Substitutions in a minibinder against recombination endonuclease VII

A single arginine on a strand stands out in this site on recombination endonuclease VII, where the rest of the surface is made of helices and loops. The binder is a 63-residue miniprotein that faces it with two helices.

Target sequence: MKTCTRCKQSKPDSAFWIDRRRNKLKSVCKECSPAQAREWRARNPGFEKERYQREKVAVRERHLIRKYGVTLADYDAMLAAQEGKCAICLAPEATQFKGVLHVDHCHATGAVRGLLCRGCNHMLGVVGDDPTKLLRAVAYLKGPQVAAEVIGAYLDVRGAA

Starting binder: SKEATREAIELLEELLEVDKLQFDAEVALMKRKGEDYSEKLKEYEEQKANVEKKIEERKKRLQ

A model of the two together, with the target as the first chain:
């Protein structure tokens, strides 16, 4: 027989949950446990919201590590180095869906290249990481003289290396 | 034409900014992993200087 600290009734041991951490019966009976839990939540506003946010962060980090081999600390270091914005179009992280940029990596080598907005990440996917397709698009939009100037300068820099 | 030269300068300047942001992110990650980035830094500075030279040559054409 054990007395519940909430309702003050003496009840058999079967009326109490086991506290596995302390290896003893809980102090509040099974009938009072829901009310005790409601009172605890009332005294601790925001606990469920904070737990939800921690779980989201943990899930996101496990995804980043599994897919890219980067932690959230690695992500934050790259973000700071990129001044909080997409490395191609400069769109701020804060304006993105769920407030995050995509980790970009070379498909062939797995090397992480930086952080991109959804649009720029998708653009690279559509062109299959092929710079020739992007250079053709420059020629289409700007005409052959501008394209020749930019492409010529690009090839000279690459060749000098 | 001078219009094409101005546009080429603008695009070359955009290339410098993209390269800088990507370089900075890659180095930040390498630093966190304890990797040596000295060769990447050397390559970045050489390529940056070469692009800057191409920009200056084109700016002189506009004068």
């Amino acid at each position: 027989m054990k007395t519940c600290t909430r309702c003050k009734q003496s009840k058999p041991d079967s009326a109490f949950w086991i506290d596995r951490r302390r290896n003893k019966l809980k102090s509040v009976c099974k009938e009072c446990s829901p009310a005790q839990a409601r009172e605890w939540r009332a005294r601790n506003p925001g606990f469920e919201k904070e737990r939800y946010q921690r779980e989201k962060v943990a899930v996101r980090e496990r995804h980043l590590i599994r897919k890219y081999g980067v932690t959230l600390a690695d992500y934050d270091a790259m973000l700071a180095a990129q001044e909080g914005k997409c490395a191609i179009c400069l769109a701020p992280e804060a304006t993105q869906f769920k407030g995050v940029l995509h980790v970009d990596h070379c498909h062939a080598t797995g090397a992480v290249r930086g952080l991109l907005c959804r649009g720029c990440n998708h653009m690279l996917g559509v062109v299959g990481d092929d710079p020739t397709k992007l250079l053709r698009a420059v020629a289409y939009l700007k005409g052959p003289q501008v394209a020749a100037e930019v492409i010529g300068a690009y090839l000279d820099v690459r060749g000098a290396a | 034409s001078k219009e094409a030269t101005r546009e080429a300068i603008e695009l070359l300047e955009e290339l410098l900014e993209v390269d800088k942001l990507q370089f900075d992110a890659e180095v930040a990650l390498m630093k966190r992993k304890g990797e040596d980035y000295s060769e990447k830094l050397k390559e970045y500075e050489e390529q940056k200087a070469n692009v800057e030279k191409k920009i200056e040559e084109r700016k002189k054409r506009l004068q």

The structures here are computed, and every outcome rests on prediction rather than on a measured affinity. Each candidate is built on the incumbent, the best design so far, and compared with it. Residues numbered 63 or below belong to the binder, and those numbered 69 or above to the target.

Candidate 1. A8Y, V18I and Q22D all fall in the first helix, where Ala8 rests against target Glu149, Val18 grazes Ala87 and Ile88, and Gln22 lies along Arg113. Against the target, this variant is predicted to perform far worse than the incumbent. It has no reliable docked structure, so its contacts cannot be read. A tyrosine ring may crowd the space an alanine filled, but any of the three substitutions could be responsible.

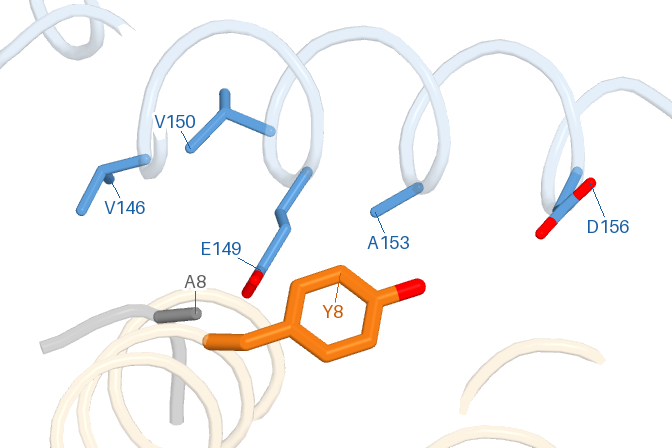
A8Y near target Val146, Glu149, Val150 and Ala153, with the old side chain gray, the new one orange and target residues blue. Each close-up shows one of several predicted models, with close polar atoms joined by dashes; the description keeps to bonds found in a majority of the models.

Candidate 2. A4L enlarges an alanine that touches target Gln145, and K54M replaces a lysine that lies against Ala153 and forms a salt bridge with Asp156. With both in place, binding is expected to decrease relative to the incumbent. Leu4 reaches Val146 as well as Gln145, while Met54 keeps only Ala153. Methionine has roughly the reach of lysine without its charge, so the lost salt bridge is the likelier cost.

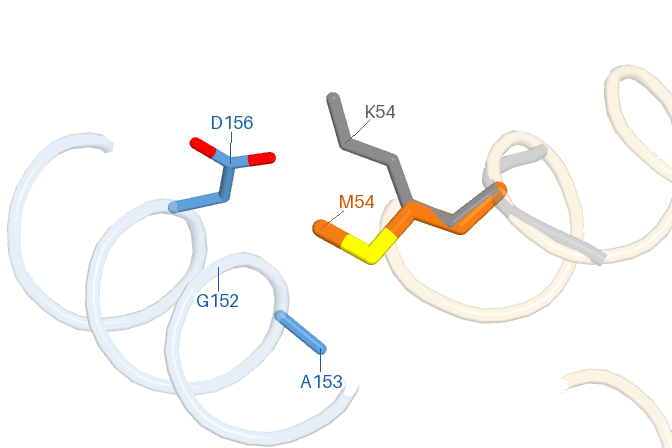
K54M beside target Gly152, Ala153 and Asp156.

Candidate 3. E26Q, A28V and L29K alter residues that touch, in turn, target Arg113, Ala77 and a patch formed by Val70, Asp74, Met78 and Val112. This form of the binder is predicted to grip the target less tightly. The pose shifts: Val28 still meets Ala77, but Gln26 has no stable partner and Lys29 only brushes Val112. Binder Asp24 and Ala25 also lose Ala81 and Gln82, despite new contacts earlier in the helix. A charged lysine probably suits the largely nonpolar patch poorly.

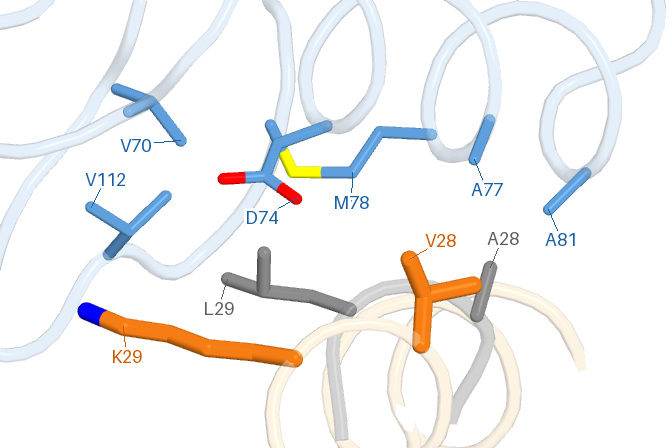
L29K and A28V among target Val70, Asp74, Ala77, Met78, Ala81 and Val112.

Candidate 4. A8Q and V18Y add bulk at the positions facing target Glu149 and the Ala87–Ile88 loop. R32H shortens an arginine that lies across Ala73, Asp74 and Ala77 and pairs with the charge of Asp74. For this set, predicted binding is far lower. No dependable pose emerges. Histidine is mostly neutral and unlikely to preserve the salt bridge, though crowding at position 8 or 18 is just as plausible.

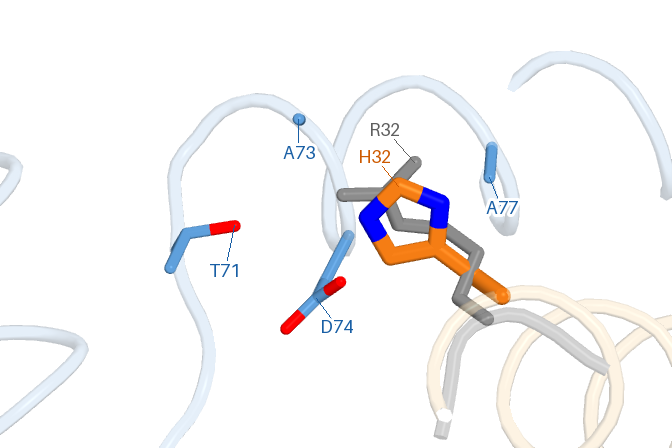
R32H near target Thr71, Ala73, Asp74 and Ala77.

Candidate 5. E7K, E26D and Q47E change residues that touch target Val146, Arg113 and Val157, respectively. The variant performs worse than the incumbent in the prediction. Lys7 keeps Val146 and Glu47 forms a salt bridge with Arg158, but the shorter Asp26 only skims Val112 and Arg113. Elsewhere contacts are exchanged, with binder Gln22 leaving Arg113 and Lys54 leaving Ala153. The new charge pair apparently does not make up for this rearrangement.

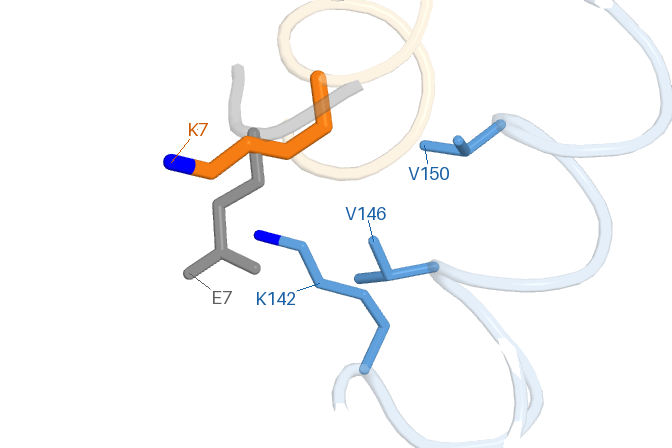
E7K beside target Lys142, Val146 and Val150.

Candidate 6. E26G removes the side chain lying on target Arg113, K33Q replaces a lysine that just reaches Gly69, and Q47R lengthens the residue touching Val157. Binding is expected to stay about level with the incumbent, which is kept. Gln33 hydrogen-bonds to the Gly69 backbone and Arg47 retains Val157, while Gly26 has no lasting contact and Gln22 loses Arg113. A gain at the loop may be offsetting the losses at the strand.

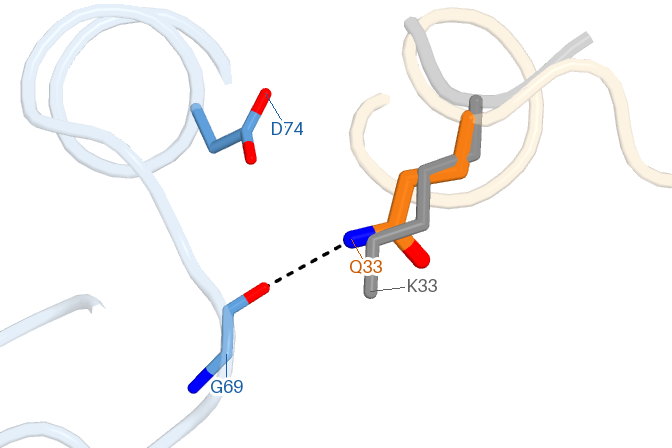
K33Q with target Gly69 and Asp74.

Candidate 7. L21N replaces a leucine nestled against target Gln82 and Ala87. R32F and R61I replace arginines that form salt bridges with Asp74 and Glu149. This form is predicted to hold the target far less tightly. The complex cannot be modelled with confidence. Making a packing residue polar while removing positive charge opposite acidic residues plausibly spoils the match, but the effects cannot be separated.

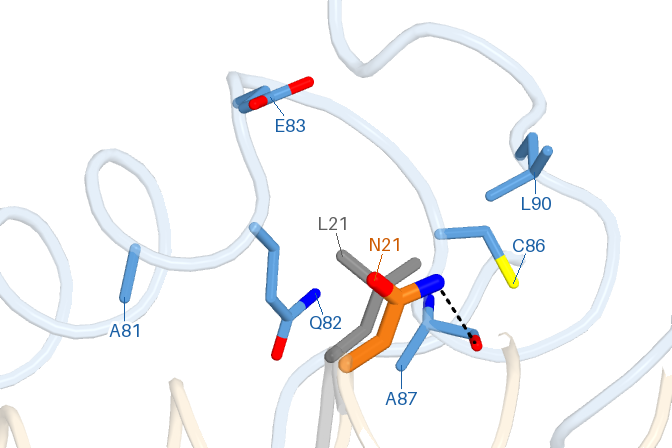
L21N among target Ala81, Gln82, Glu83, Cys86, Ala87 and Leu90.

Candidate 8. A4D puts an acid where alanine meets target Gln145, and V18L reshapes the valine at the edge of Ala87 and Ile88. For this pair, computed binding is much lower. Again the placement is too uncertain to give contacts. Asp4 could be repelled by nearby Glu149. However, isoleucine, tyrosine and leucine at position 18 have each accompanied a lost pose, which hints that there is little room beyond valine.

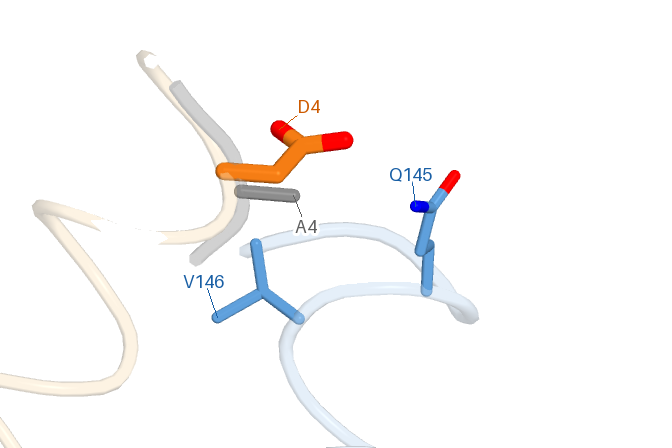
A4D near target Gln145 and Val146.

Candidate 9. K33Q returns at the lysine bordering target Gly69, now with V51F, which enlarges a second-helix valine touching Val157. Against the target, this variant is predicted to perform better, and it becomes the incumbent. Gln33 again hydrogen-bonds to the Gly69 backbone, Phe51 spans Tyr154 and Val157, and binder Leu12 gains Val150. An amide suits exposed backbone and a ring can cover more nonpolar surface, so either or both may contribute.

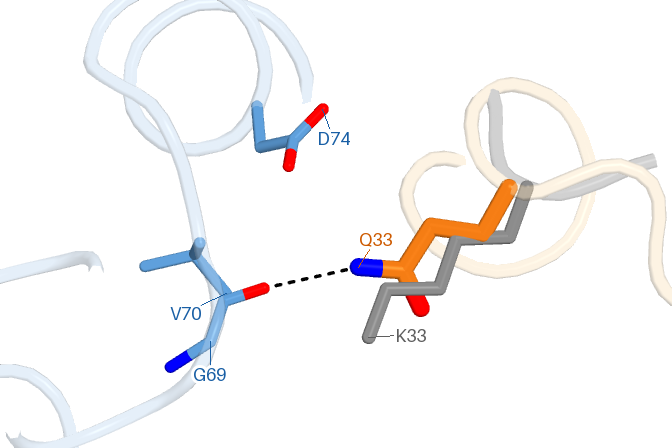
K33Q beside target Gly69, Val70 and Asp74.

Candidate 10. E26Q, alone this time, neutralizes the glutamate lying against target Arg113. Binding is expected to increase relative to the incumbent, and the substitution is carried forward. Gln26 keeps the packing and adds a hydrogen bond to the Arg113 backbone. Glutamate looks like the natural partner for arginine, but it formed no salt bridge here, and an amide of the same length can donate a hydrogen bond as well as accept one. In candidate 3, the shifted pose probably denied Gln26 this contact.

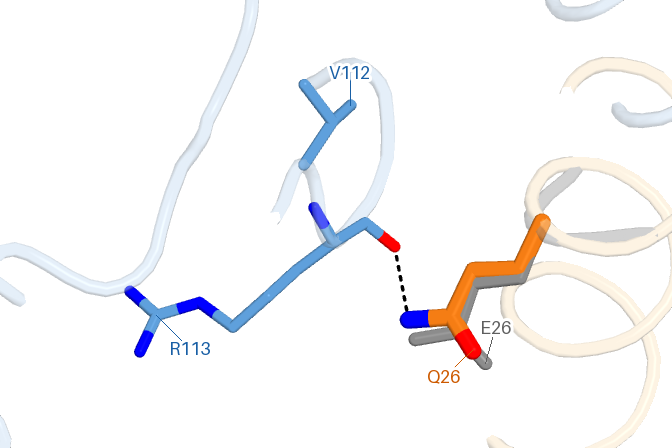
E26Q with target Val112 and Arg113.

Candidate 11. L29M replaces the leucine in the target patch of Val70, Asp74, Met78 and Val112. Q33M replaces a glutamine that now hydrogen-bonds to both the Gly69 backbone and Asp74. The modelled grip on the target is far looser. Met29 retains only Asp74 and Met78, Met33 merely grazes Asp74, and binder Gln22 and Gln26 lose their hydrogen bonds to the Arg113 backbone. Leucine's branched shape and glutamine's amide may together seat this end of the helix.

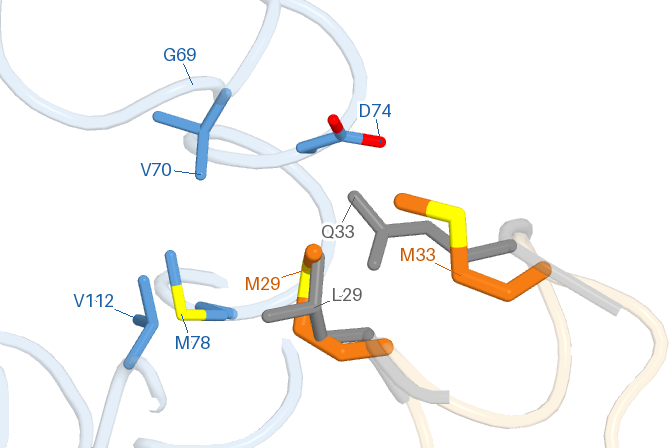
L29M and Q33M among target Gly69, Val70, Asp74, Met78 and Val112.

Candidate 12. A8Y enlarges the alanine against target Glu149, R32M removes the charge paired with Asp74, and F51Y adds a hydroxyl to the ring on Tyr154 and Val157. For these three, predicted binding is lower. Met32 keeps the arginine's packing without its salt bridge, and Tyr51 touches only Val157. Tyr8 still meets Glu149, so a tyrosine there does not by itself rule out docking. Binder Ala4 and Leu12 lose contacts on either side of it, suggesting that the ring props the helix away.

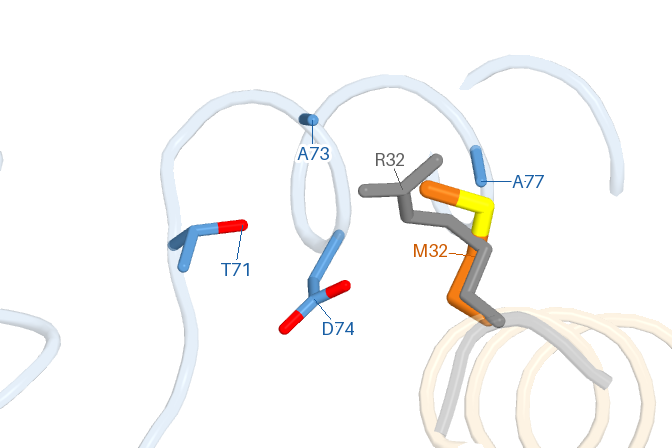
R32M near target Thr71, Ala73, Asp74 and Ala77.

Candidate 13. E43V changes a second-helix glutamate that has no persistent contact with the target. The variant is predicted to perform on par with the incumbent and is not adopted. Val43 finds no partner either, so the position probably lies too far from the interface for this swap to matter.

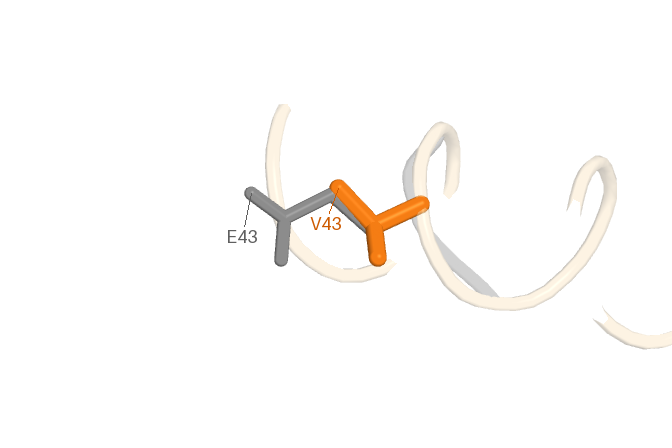
E43V, with no target residue close enough to be drawn.

Candidate 14. A4S adds a hydroxyl to the alanine on target Gln145, and R61K shortens the arginine paired with Glu149. Binding is expected to stay roughly level, leaving the incumbent in place. Ser4 sits loosely by Gln145, Val146 and Glu149, and Lys61 makes no regular contact. Losing this salt bridge seems to cost little, perhaps because binder Arg58 also serves Glu149.

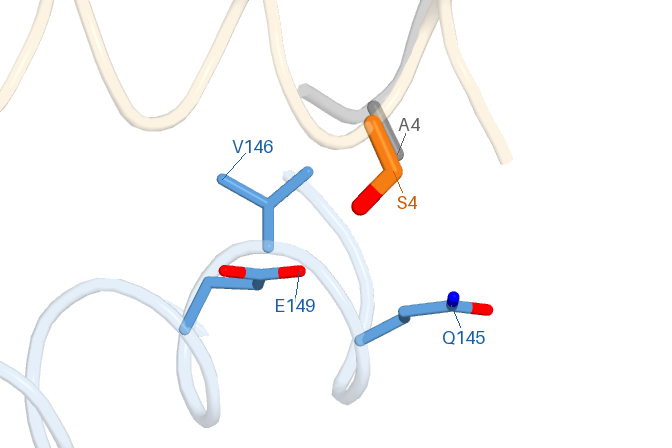
A4S beside target Gln145, Val146 and Glu149.

Candidate 15. L15M replaces a leucine that only just meets target Val150, and D24N neutralizes an aspartate against Ala81. R58K replaces an arginine that holds Glu149 by a salt bridge and a backbone hydrogen bond. This form is predicted to grip the target more tightly and becomes the incumbent. Met15 reaches both Val150 and Tyr154, Asn24 keeps Ala81, and Lys58 keeps the salt bridge alone. Binder Thr5 gains a hydrogen bond to Glu149, and Leu21 gains Glu83. Methionine's reach and less negative charge near Glu83 are both plausible benefits, though neither is isolated.

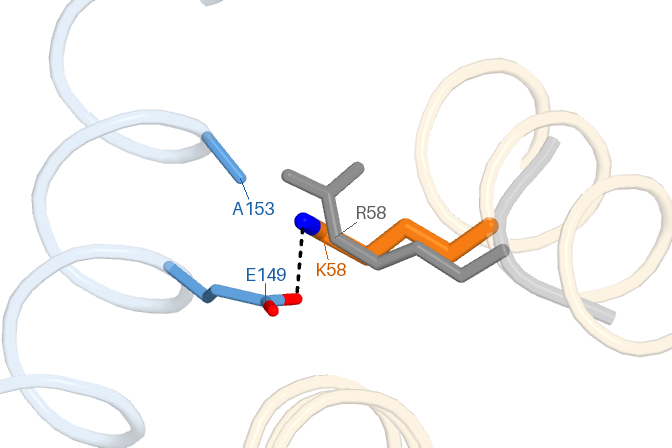
R58K with target Glu149 and Ala153.

Candidate 16. A28G strips the methyl group resting on target Ala77, and R32E reverses the charge paired with Asp74. For this pair, modelled binding is far lower. Gly28 hardly reaches Ala77, and Glu32 keeps its packing but sets one acid beside another. Binder Lys20 also loses its salt bridge with Glu83, and Gln26 its hydrogen bond to Arg113. Repulsion is a likely cause, possibly compounded by glycine loosening the helix.

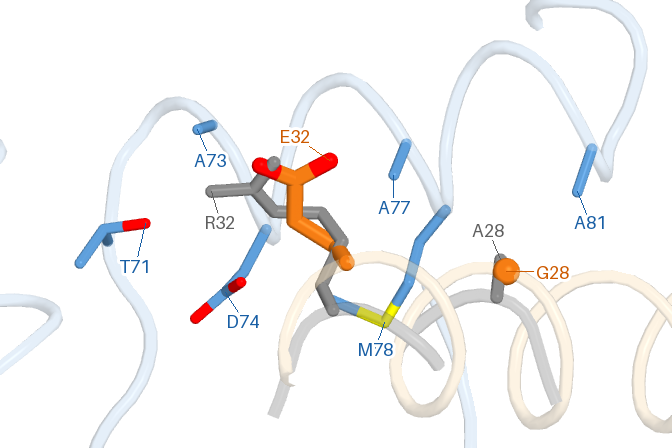
R32E and A28G among target Ala73, Asp74, Ala77, Met78 and Ala81.

Candidate 17. N50V makes a polar residue touching target Val157 nonpolar. The predicted performance is about the same as that of the incumbent, which stays. Val50 keeps the same partner, while binder Lys54 slips off Ala153. With Phe51 already against Val157, another nonpolar side chain may have little to add.

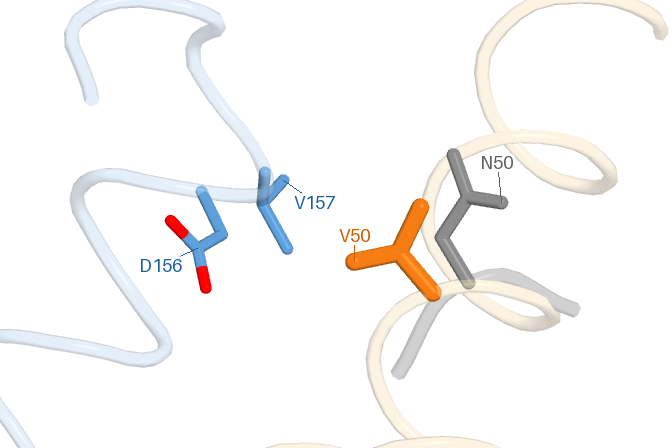
N50V beside target Asp156 and Val157.

Candidate 18. A8L enlarges the alanine against target Glu149. Q22D and Q33N shorten glutamines that hydrogen-bond to the Arg113 backbone and to Gly69 and Asp74, respectively. Binding is expected to fall far below that of the incumbent. Asp22 only brushes Arg113, and Asn33 holds no partner, probably because both fall short. Leu8 still touches Glu149, but binder Thr5, Glu7 and Leu12 lose contacts around it, again suggesting a wedge.

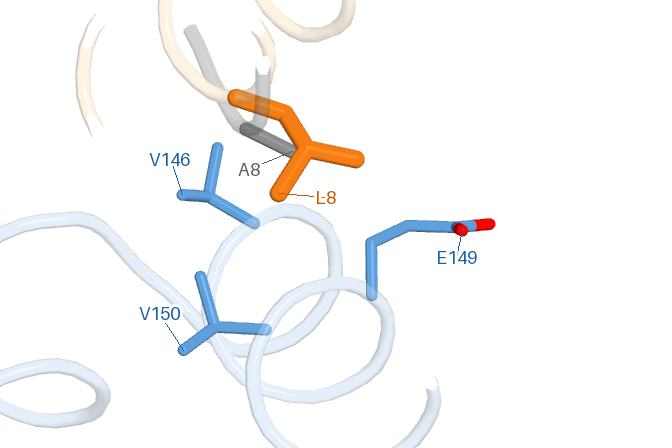
A8L near target Val146, Glu149 and Val150.

The best design overall is candidate 15, which carries L15M, D24N, E26Q, K33Q, V51F and R58K. It has a confidently modelled interface and is predicted to bind far better than the starting binder.

Final binder: SKEATREAIELLEEMLEVDKLQFNAQVALMKRQGEDYSEKLKEYEEQKANFEKKIEEKKKRLQ

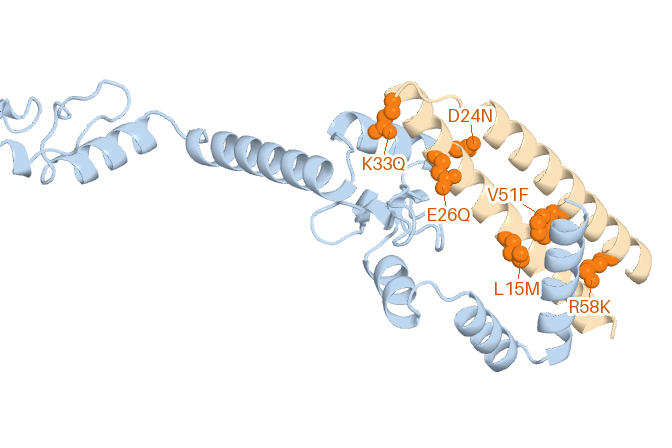
The whole final complex, with the target pale blue, the binder pale orange and the side chains that differ from the start as orange spheres.

The predictions favor a binder that combines nonpolar packing, backbone hydrogen bonds and well-placed positive charge. Leu29 fills the target patch around Val70, Met78 and Val112, with Leu21, Ala25 and Ala28 seated along the neighbouring surface. Leu11, Leu12, Met15 and Phe51 cover the stretch from target Val150 to Val157. Glutamines at 22 and 26 have the length and amide to meet the Arg113 backbone, as Gln33 does at Gly69. Arg32 and Lys54 answer target Asp74 and Asp156, supported by Lys20 at Glu83 and Lys58 at Glu149.

The predictions lean against bulk at 8 and 18, lysine or methionine at 29, shorter side chains at 22 and 33, and loss of positive charge at 32 or 54, especially an acid facing Asp74. These cautions come from combined substitutions, so each is less certain than the preference for glutamine at 26, which was tested alone. Positions 43 and 50 appear to tolerate valine, and position 61 lysine, with little predicted change.